A minibinder against Bacteroidales dUTP diphosphatase

The binder covers a surface of strands and loops on dUTP diphosphatase from Bacteroidales, where exposed hydrophobic side chains lie among polar groups. Every structure and binding effect described here is computed, not measured.

Target: MKIKLLSSGAKIPTKGSDEAAGYDLYVPKDTIIFPGRNVVPLEFAMSLDKGKHAHLRPRSGFSANGFEGHVLMAPNKFSPEPLRVDADVIQGTVDSDYRNGVGVIVYSREPRPFLITQGARIAQMVILQHSEEEIIEVEELDDTERGTGGFGSTGTH

Starting binder, 66 residues: MSRKERIMERIKEYAKVLAEKYGIDVEVVEKQLNDEFMYVGGQKNLSPEEKYDKVEEALDELEAEQ

Here is the predicted structure of the unmutated complex.
């Protein structure tokens, strides 16, 4: 996997441990998350070998608790310490031939905007291998050991 | 006015809406939205028209939420 940084604030994805399945992803600059859907550019590009893709997902262990961020408390004033916020990363796929900047989507149910500071971990990336299959439409599927019970399989009629 | 110029004006107007709604400097919001929409328009090998289509779809969704 090759990484090209696109800005001075961008950071190479890192593993939290040698046995971690994913790489931590970092925001390249102070970023405000508004209520609803937000696109967050990470300002790095990557290459993957054919037959692989990157899966962008929430960090491990944060799905139940949401993000942490500096919540807007007054005009132009964010909390001095990060607070827990009700937000999630929407999973995404980065194809092997994609060469533009990588970004993540954050959906926030927090009614107040919040700030994620430069260098904070926002998501993780897992590198996966996938199969390529030709799609063939048929009217009937073959029987299997699980499908030998007769009814209950999806059929064309 | 060109399609690009109309899109840039829509981004500026939306930045003003967010800045006023939440009490954040409009220059900060506009800069962040420009970065976001440059990312949206820069996805894959799209024609200029396809890039504008993507950005306009994103703007339509955001403006509808207001």
């Amino acid at each position: 996997m090759k990484i090209k940084l696109l800005s001075s604030g961008a950071k190479i994805p890192t593993k939290g441990s040698d046995e971690a399945a994913g790489y931590d992803l970092y925001v390249p600059k102070d970023t405000i998350i508004f209520p609803g859907r937000n696109v967050v550019p990470l300002e790095f590009a990557m290459s993957l070998d054919k037959g692989k893709h990157a899966h962008l997902r929430p960090r491990s262990g944060f799905s139940a608790n949401g993000f942490e961020g500096h919540v807007l408390m007054a005009p132009n004033k964010f909390s001095p310490e990060p607070l827990r916020v009700d937000a999630d990363v929407i999973q995404g796929t980065v194809d092997s031939d994609y060469r533009n900047g990588v970004g993540v989507i954050v959906y926030s149910r927090e009614p107040r905007p919040f700030l994620i500071t430069q260098g904070a971990r926002i998501a993780q990336m897992v590198i996966l291998q996938h199969s390529e299959e030709e799609i063939i439409e048929v009217e009937e599927l073959d029987d299997t050991e699980r499908g030998t019970g007769g009814f209950g399989s999806t059929g064309t009629h | 006015m060109s399609r690009k110029e109309r899109i840039m004006e829509r981004i500026k107007e939306y930045a003003k809406v967010l800045a006023e709604k939440y009490g954040i400097d409009v220059e900060v919001v506009e800069k962040q939205l420009n970065d976001e929409f440059m990312y949206v328009g820069g996805q894959k090998n799209l024609s200029p028209e396809e890039k504008y289509d993507k950005v306009e779809e994103a703007l339509d969704e955001l403006e509808a939420e207001q």

Each candidate is built on the incumbent, the best design so far, and compared with it. Substitutions always refer to the binder.

The first candidate is D25S+Q32F. Binder D25 hydrogen-bonds to target N76, and binder Q32 to the backbone of target I32. With this pair, the binder is expected to bind far less tightly. S25 keeps only a backbone bond, and F32 lies against target D30, T31 and I32 without bonding. Either lost polar link could be responsible.

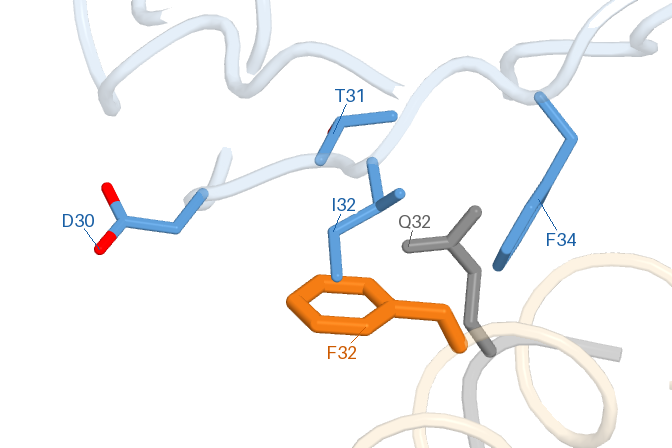
Q32F near target D30, T31, I32 and F34, with the old side chain gray, the new orange and the target blue. Each close-up shows one of several predicted models, with close polar atoms joined by dashes; the description keeps to bonds found in a majority of the models.

Next is K31R+Q43A. Binder K31 sits near the like charge of target K29, and binder Q43 bonds to target Y98. If you make these substitutions, predicted binding stays about level, so the incumbent remains. R31 has no lasting contact and A43 only grazes target N100, suggesting the Y98 bond is dispensable.

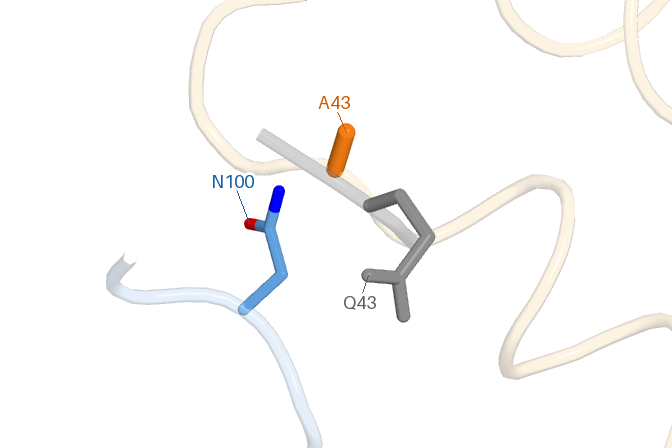
Q43A beside target N100, with the old binder laid onto the new pose.

In G23Q+I24E+E36K, binder G23 starts out backbone-bonded to target N76, I24 nestles among target I32, F34, L72 and P113, and E36 rests on target V39. In their presence, predicted binding appears greatly diminished, and no reliable placement emerges. A charge in the hydrophobic patch is a plausible cause, though not an isolated one.

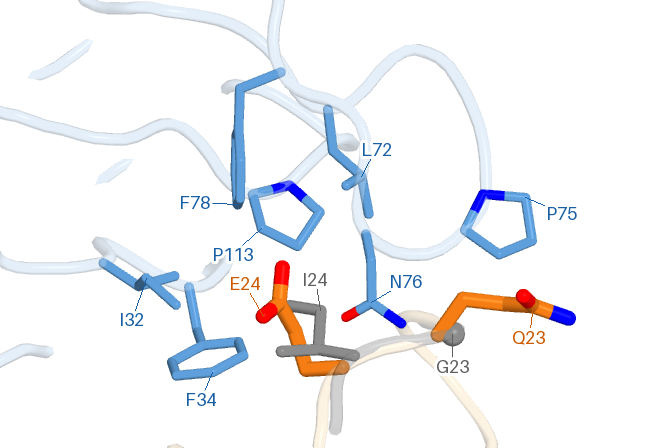
I24E and G23Q near target I32, F34, L72, N76 and P113, with the variant laid onto the earlier pose.

I24S+K31E alters the same binder isoleucine and the lysine near target K29. With these, the binder is expected to bind far less tightly, and its position is again uncertain. A glutamate ought to suit K29, so suspicion falls on serine, which is small and polar for the hydrophobic patch.

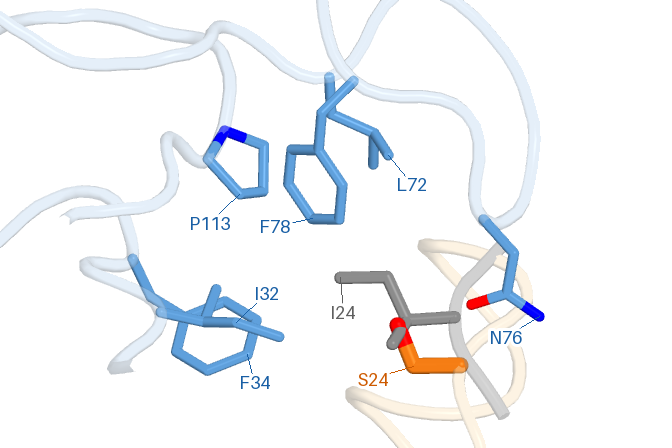
I24S among target I32, F34, L72 and P113.

L18G+Y39Q replaces binder L18, which touches target F34, and binder Y39, which spans target V39, P41 and G101 to G103. If you make both, predicted binding drops steeply. G18 loses contact, while Q39 keeps V39 and P41 and bonds to the G101 backbone. Lost nonpolar coverage and glycine's weakening of the helix may both matter.

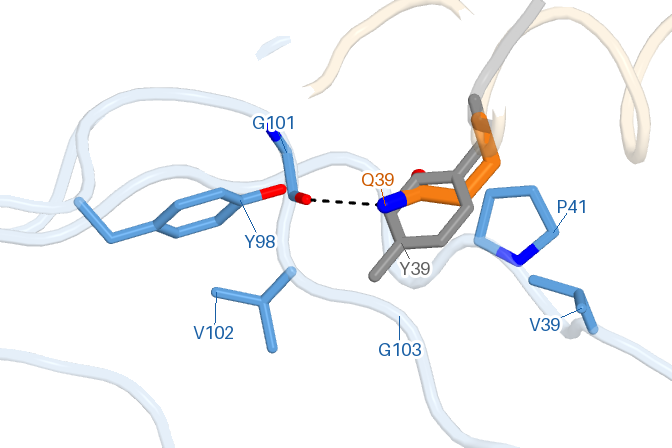
Q39 replacing Y39 over target V39, P41 and G101 to G103.

Q32F+Q43H+K44H changes the binder glutamines bonded to target I32 and Y98, plus a lysine that skims Y98 and N100. In their presence, modelled binding appears diminished. The histidines bond to target T93, G103 and D95, but F32 shifts to target F34 and N38. Binder L18 leaves F34 and binder D35 loses its salt bridge to target K29, perhaps outweighing the gains.

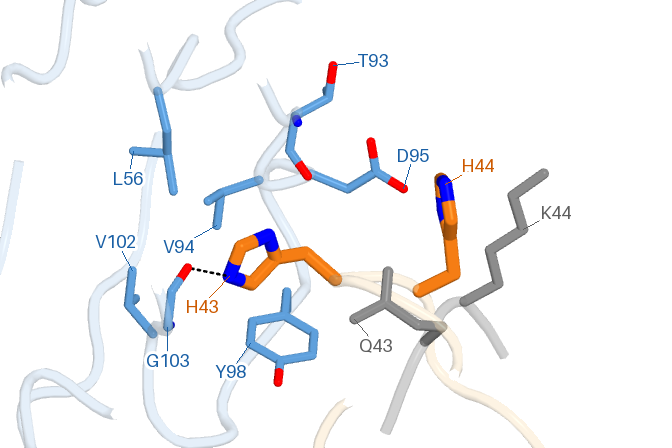
Q43H and K44H near target T93, D95, Y98 and G103, with the old binder laid onto the new pose.

In N45D+L62M, binder N45 has no regular target contact and L62 just brushes target R37. With this pair, the binder is expected to bind more tightly, and the candidate becomes the incumbent. Neither site gains contacts, but binder E65 and Q66 reach target G36 and P35, and Y39 adds a bond to the target G101 backbone. The benefit may be indirect.

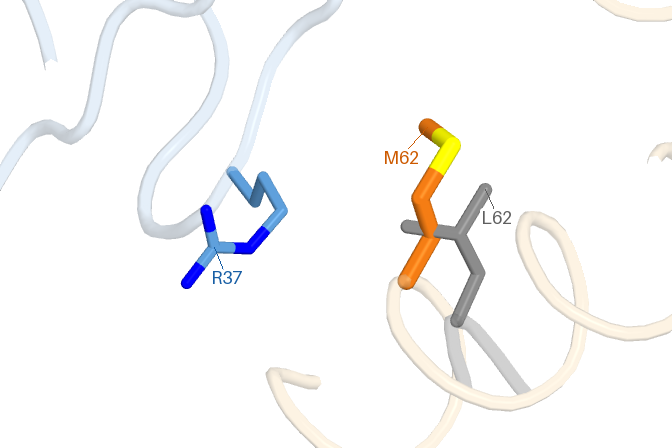
L62M beside target R37.

Q43L+K44V replaces binder Q43, bonded to target Y98, and K44, now backbone-bonded to target N100. If you make these, predicted binding goes down. V44 keeps its bond, L43 loses contact, and binder Y39 lets go of its G101 bond. Since alanine was tolerated at 43, the missing Y98 bond is an incomplete explanation.

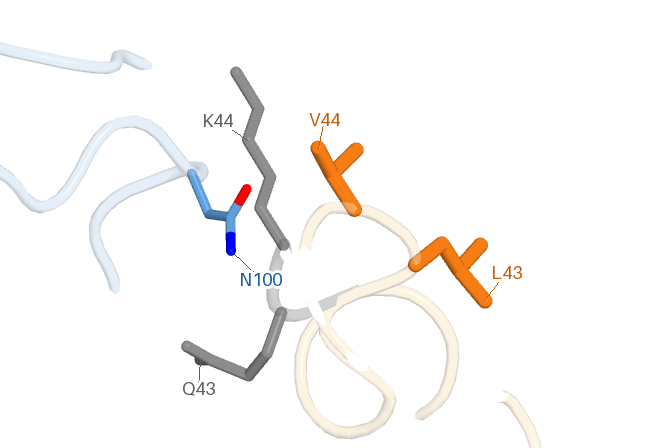
Q43L and K44V near target N100, with the old binder laid onto the new pose.

In E36Q+F37M, binder E36 touches target V39 and bonds to its backbone, while F37 has no steady partner. In their presence, computed binding appears enhanced, giving a new incumbent. Q36 keeps the bond without a charge, and M37 stays off the target. The contacts do not explain the gain.

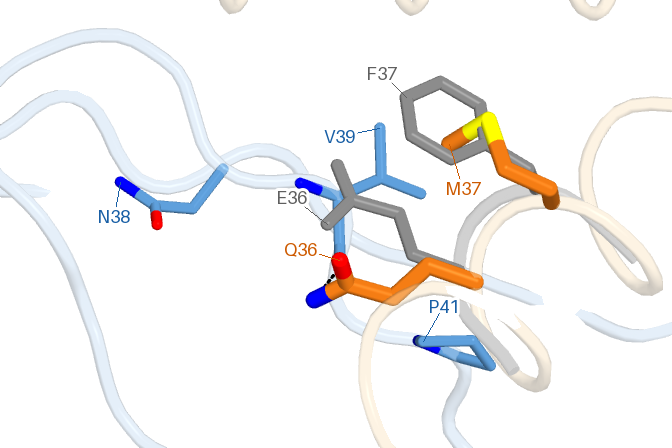
E36Q and F37M near target N38, V39 and P41.

Y14F+D35E+M38A changes binder D35, salt-bridged to target K29, and two residues without lasting target contact. With all three, the binder is expected to bind more tightly, and they are carried forward. E35 keeps the bridge, and binder E61 now meets target R37. Glutamate's longer reach and the helix preference of glutamate and alanine may help, but none is tested alone.

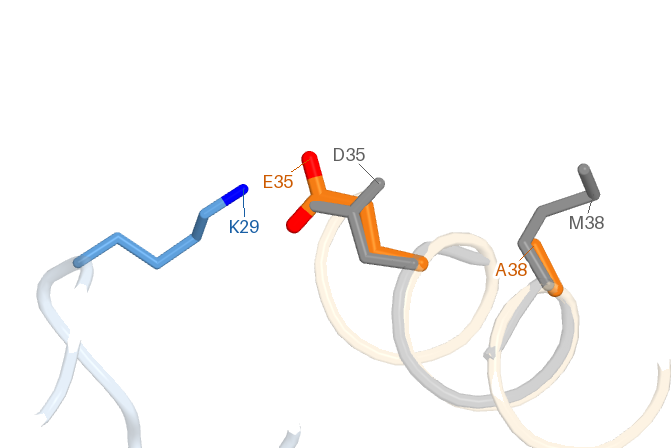
D35E and M38A, with target K29.

L18F+E35N+E65I alters the binder's contact with target F34, its bridge to K29, and E65, which touches target G36 and bonds to Y107. If you make these, predicted binding falls sharply. F18 still meets F34, but N35 cannot form a salt bridge and I65 retains only G36. Losing those polar links together may be the cost.

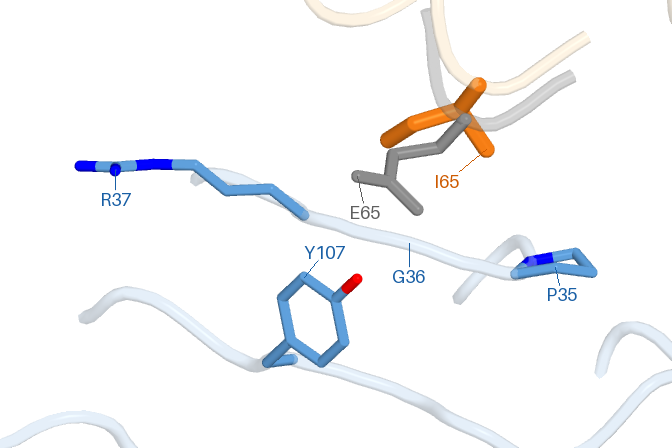
E65I near target P35, G36, R37 and Y107.

Q32F+Y39F+M62L replaces binder Q32, bonded to the target I32 backbone, Y39, bonded to the G101 and G103 backbones, and M62, grazing R37. In their presence, predicted binding appears much diminished. Both phenylalanines make contact but lack those bonds, L62 touches only lightly, and binder I24 loses target I32. Every candidate with Q32F has fared worse, which hints that this site needs its polar group.

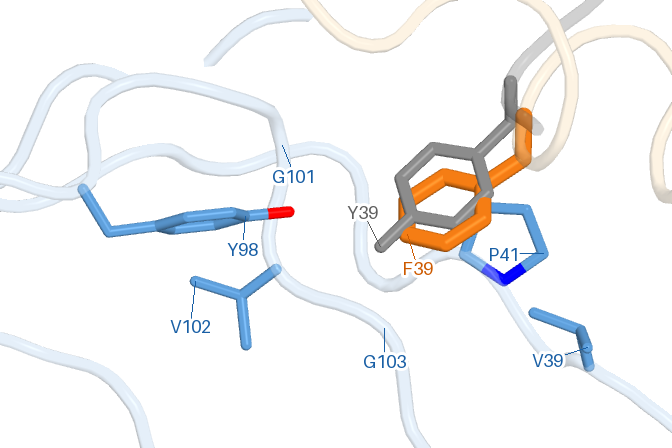
Y39F over target V39, P41 and G101 to G103.

Y39F+E65Q changes the same binder tyrosine and the glutamate bonded to target Y107. With these, the binder is expected to bind about as tightly, and the incumbent stands. F39 covers the same target residues, and Q65 bonds to the target R37 backbone instead. The ring at 39 therefore seems to matter more than its hydroxyl.

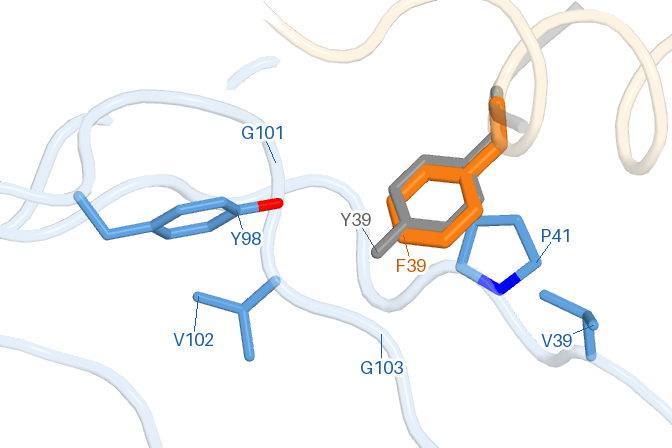
Y39F beside target V39, P41, Y98 and G101 to G103.

I24P+E65L replaces the binder isoleucine in the hydrophobic patch and the glutamate at target Y107. If you make both, predicted binding goes down. P24 reaches only target F34, and L65 touches G36 and Y107 without a hydrogen bond. Proline probably fills the patch poorly, though the lost bond may contribute.

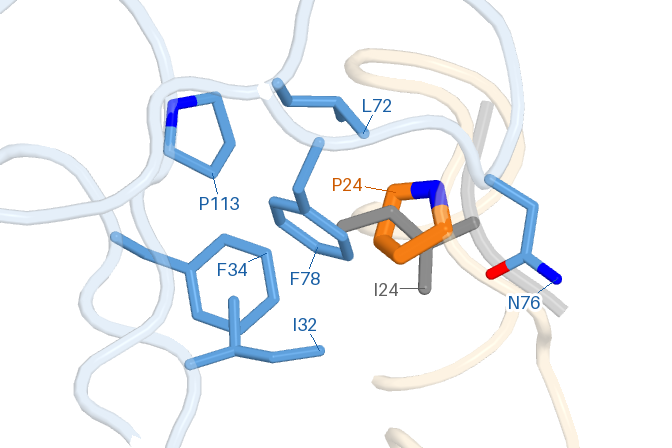
I24P among target I32, F34, L72 and P113.

In E35D+K44T, binder E35 bridges to target K29 and K44 is backbone-bonded to target N100. In their presence, modelled binding appears essentially unaffected, and the incumbent stays. D35 keeps the bridge while T44 merely brushes N100. Either acid seems to serve, weakening the case for glutamate's reach.

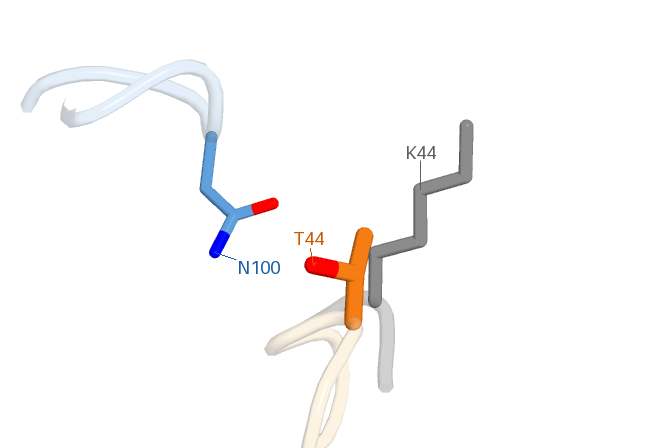
K44T beside target N100.

D25T+Q43H changes binder D25, backbone-bonded to target N76, and Q43, now resting against target N100. With this pair, the binder is expected to bind about as tightly, so neither is kept. T25 adds a bond to N76 and H43 bonds to target Y98. Such exposed bonds may do little more than replace bonds to water.

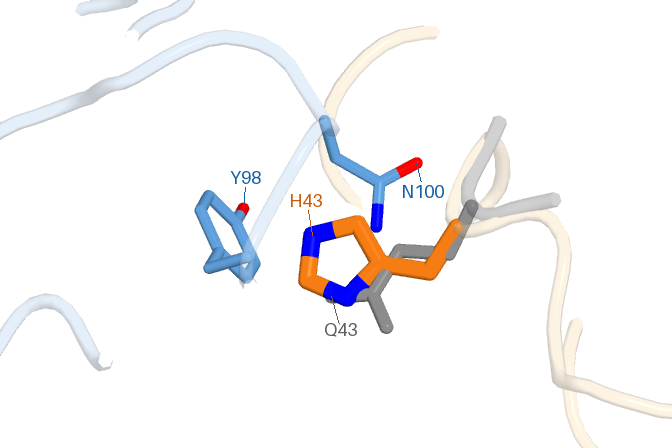
Q43H beside target Y98 and N100.

L18M+I24Q replaces two binder residues that share target F34. If you make these, predicted binding drops heavily. M18 still touches F34, but Q24 leaves the hydrophobic patch for target F78. As with glutamate and serine, a polar side chain appears ill suited to position 24.

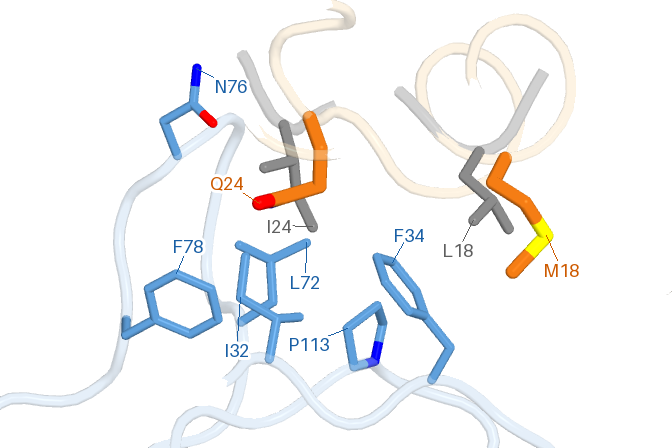
I24Q and L18M near target I32, F34, L72, F78 and P113.

Y39F+Q43L+M62L alters the binder tyrosine over target G101 to G103, the glutamine at N100 and the methionine near R37. In their presence, computed binding appears diminished. F39 keeps its coverage without the bonds, L43 and L62 make only glancing contact, and binder E65 no longer rests against target Y107. Y39F was tolerated with E65Q, so the leucines are likelier causes.

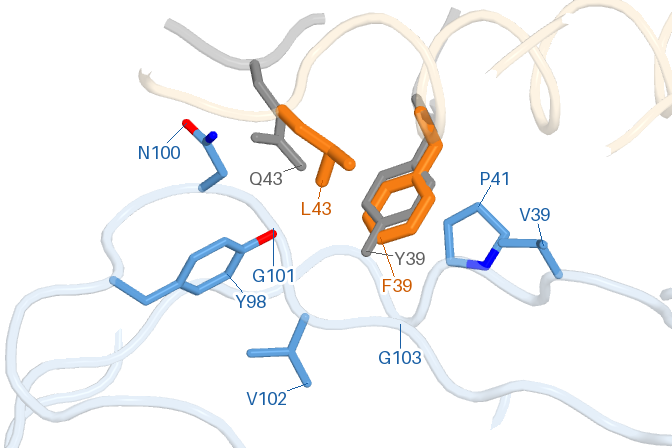
Y39F and Q43L near target V39, P41, Y98, N100 and G101 to G103.

The best design overall carries Y14F+D35E+E36Q+F37M+M38A+N45D+L62M. It is predicted to bind far better than the start, with a confidently modelled interface.

Final binder: MSRKERIMERIKEFAKVLAEKYGIDVEVVEKQLNEQMAYVGGQKDLSPEEKYDKVEEALDEMEAEQ

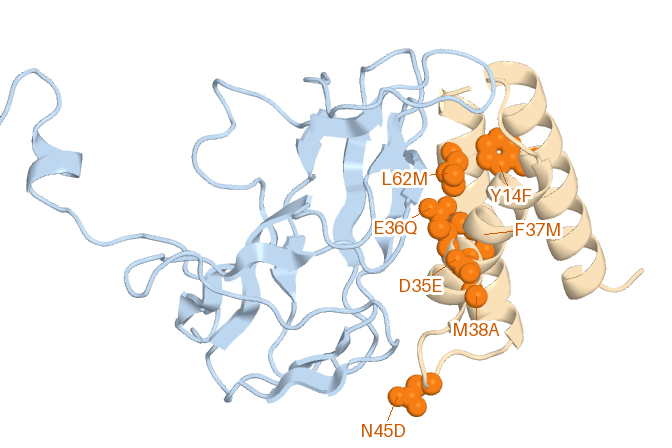
The final complex, with the target pale blue, the binder pale orange and the side chains that differ from the start as orange spheres.

The predictions favor a binder that covers two nonpolar areas, although substitutions always come in groups and single roles are inferred. Binder I24 fills the patch of target I32, F34, L72 and P113, with binder L18, Y22 and V29 also gathered around F34. An aromatic ring at binder 39, tyrosine or phenylalanine, covers target V39, P41 and G101 to G103.

Around these, the predictions favor glutamine at binder 32 for the target I32 backbone, an acid at 35 for target K29, glutamine at 36 for the target V39 backbone, and glutamate or glutamine at 65. The binder backbone at 23 and 25 holds target N76, and methionine is preferred at 62. They argue against polar residues or proline at 24, shrinking 18 and 39, phenylalanine at 32, leucine at 43, and nonpolar side chains at 65.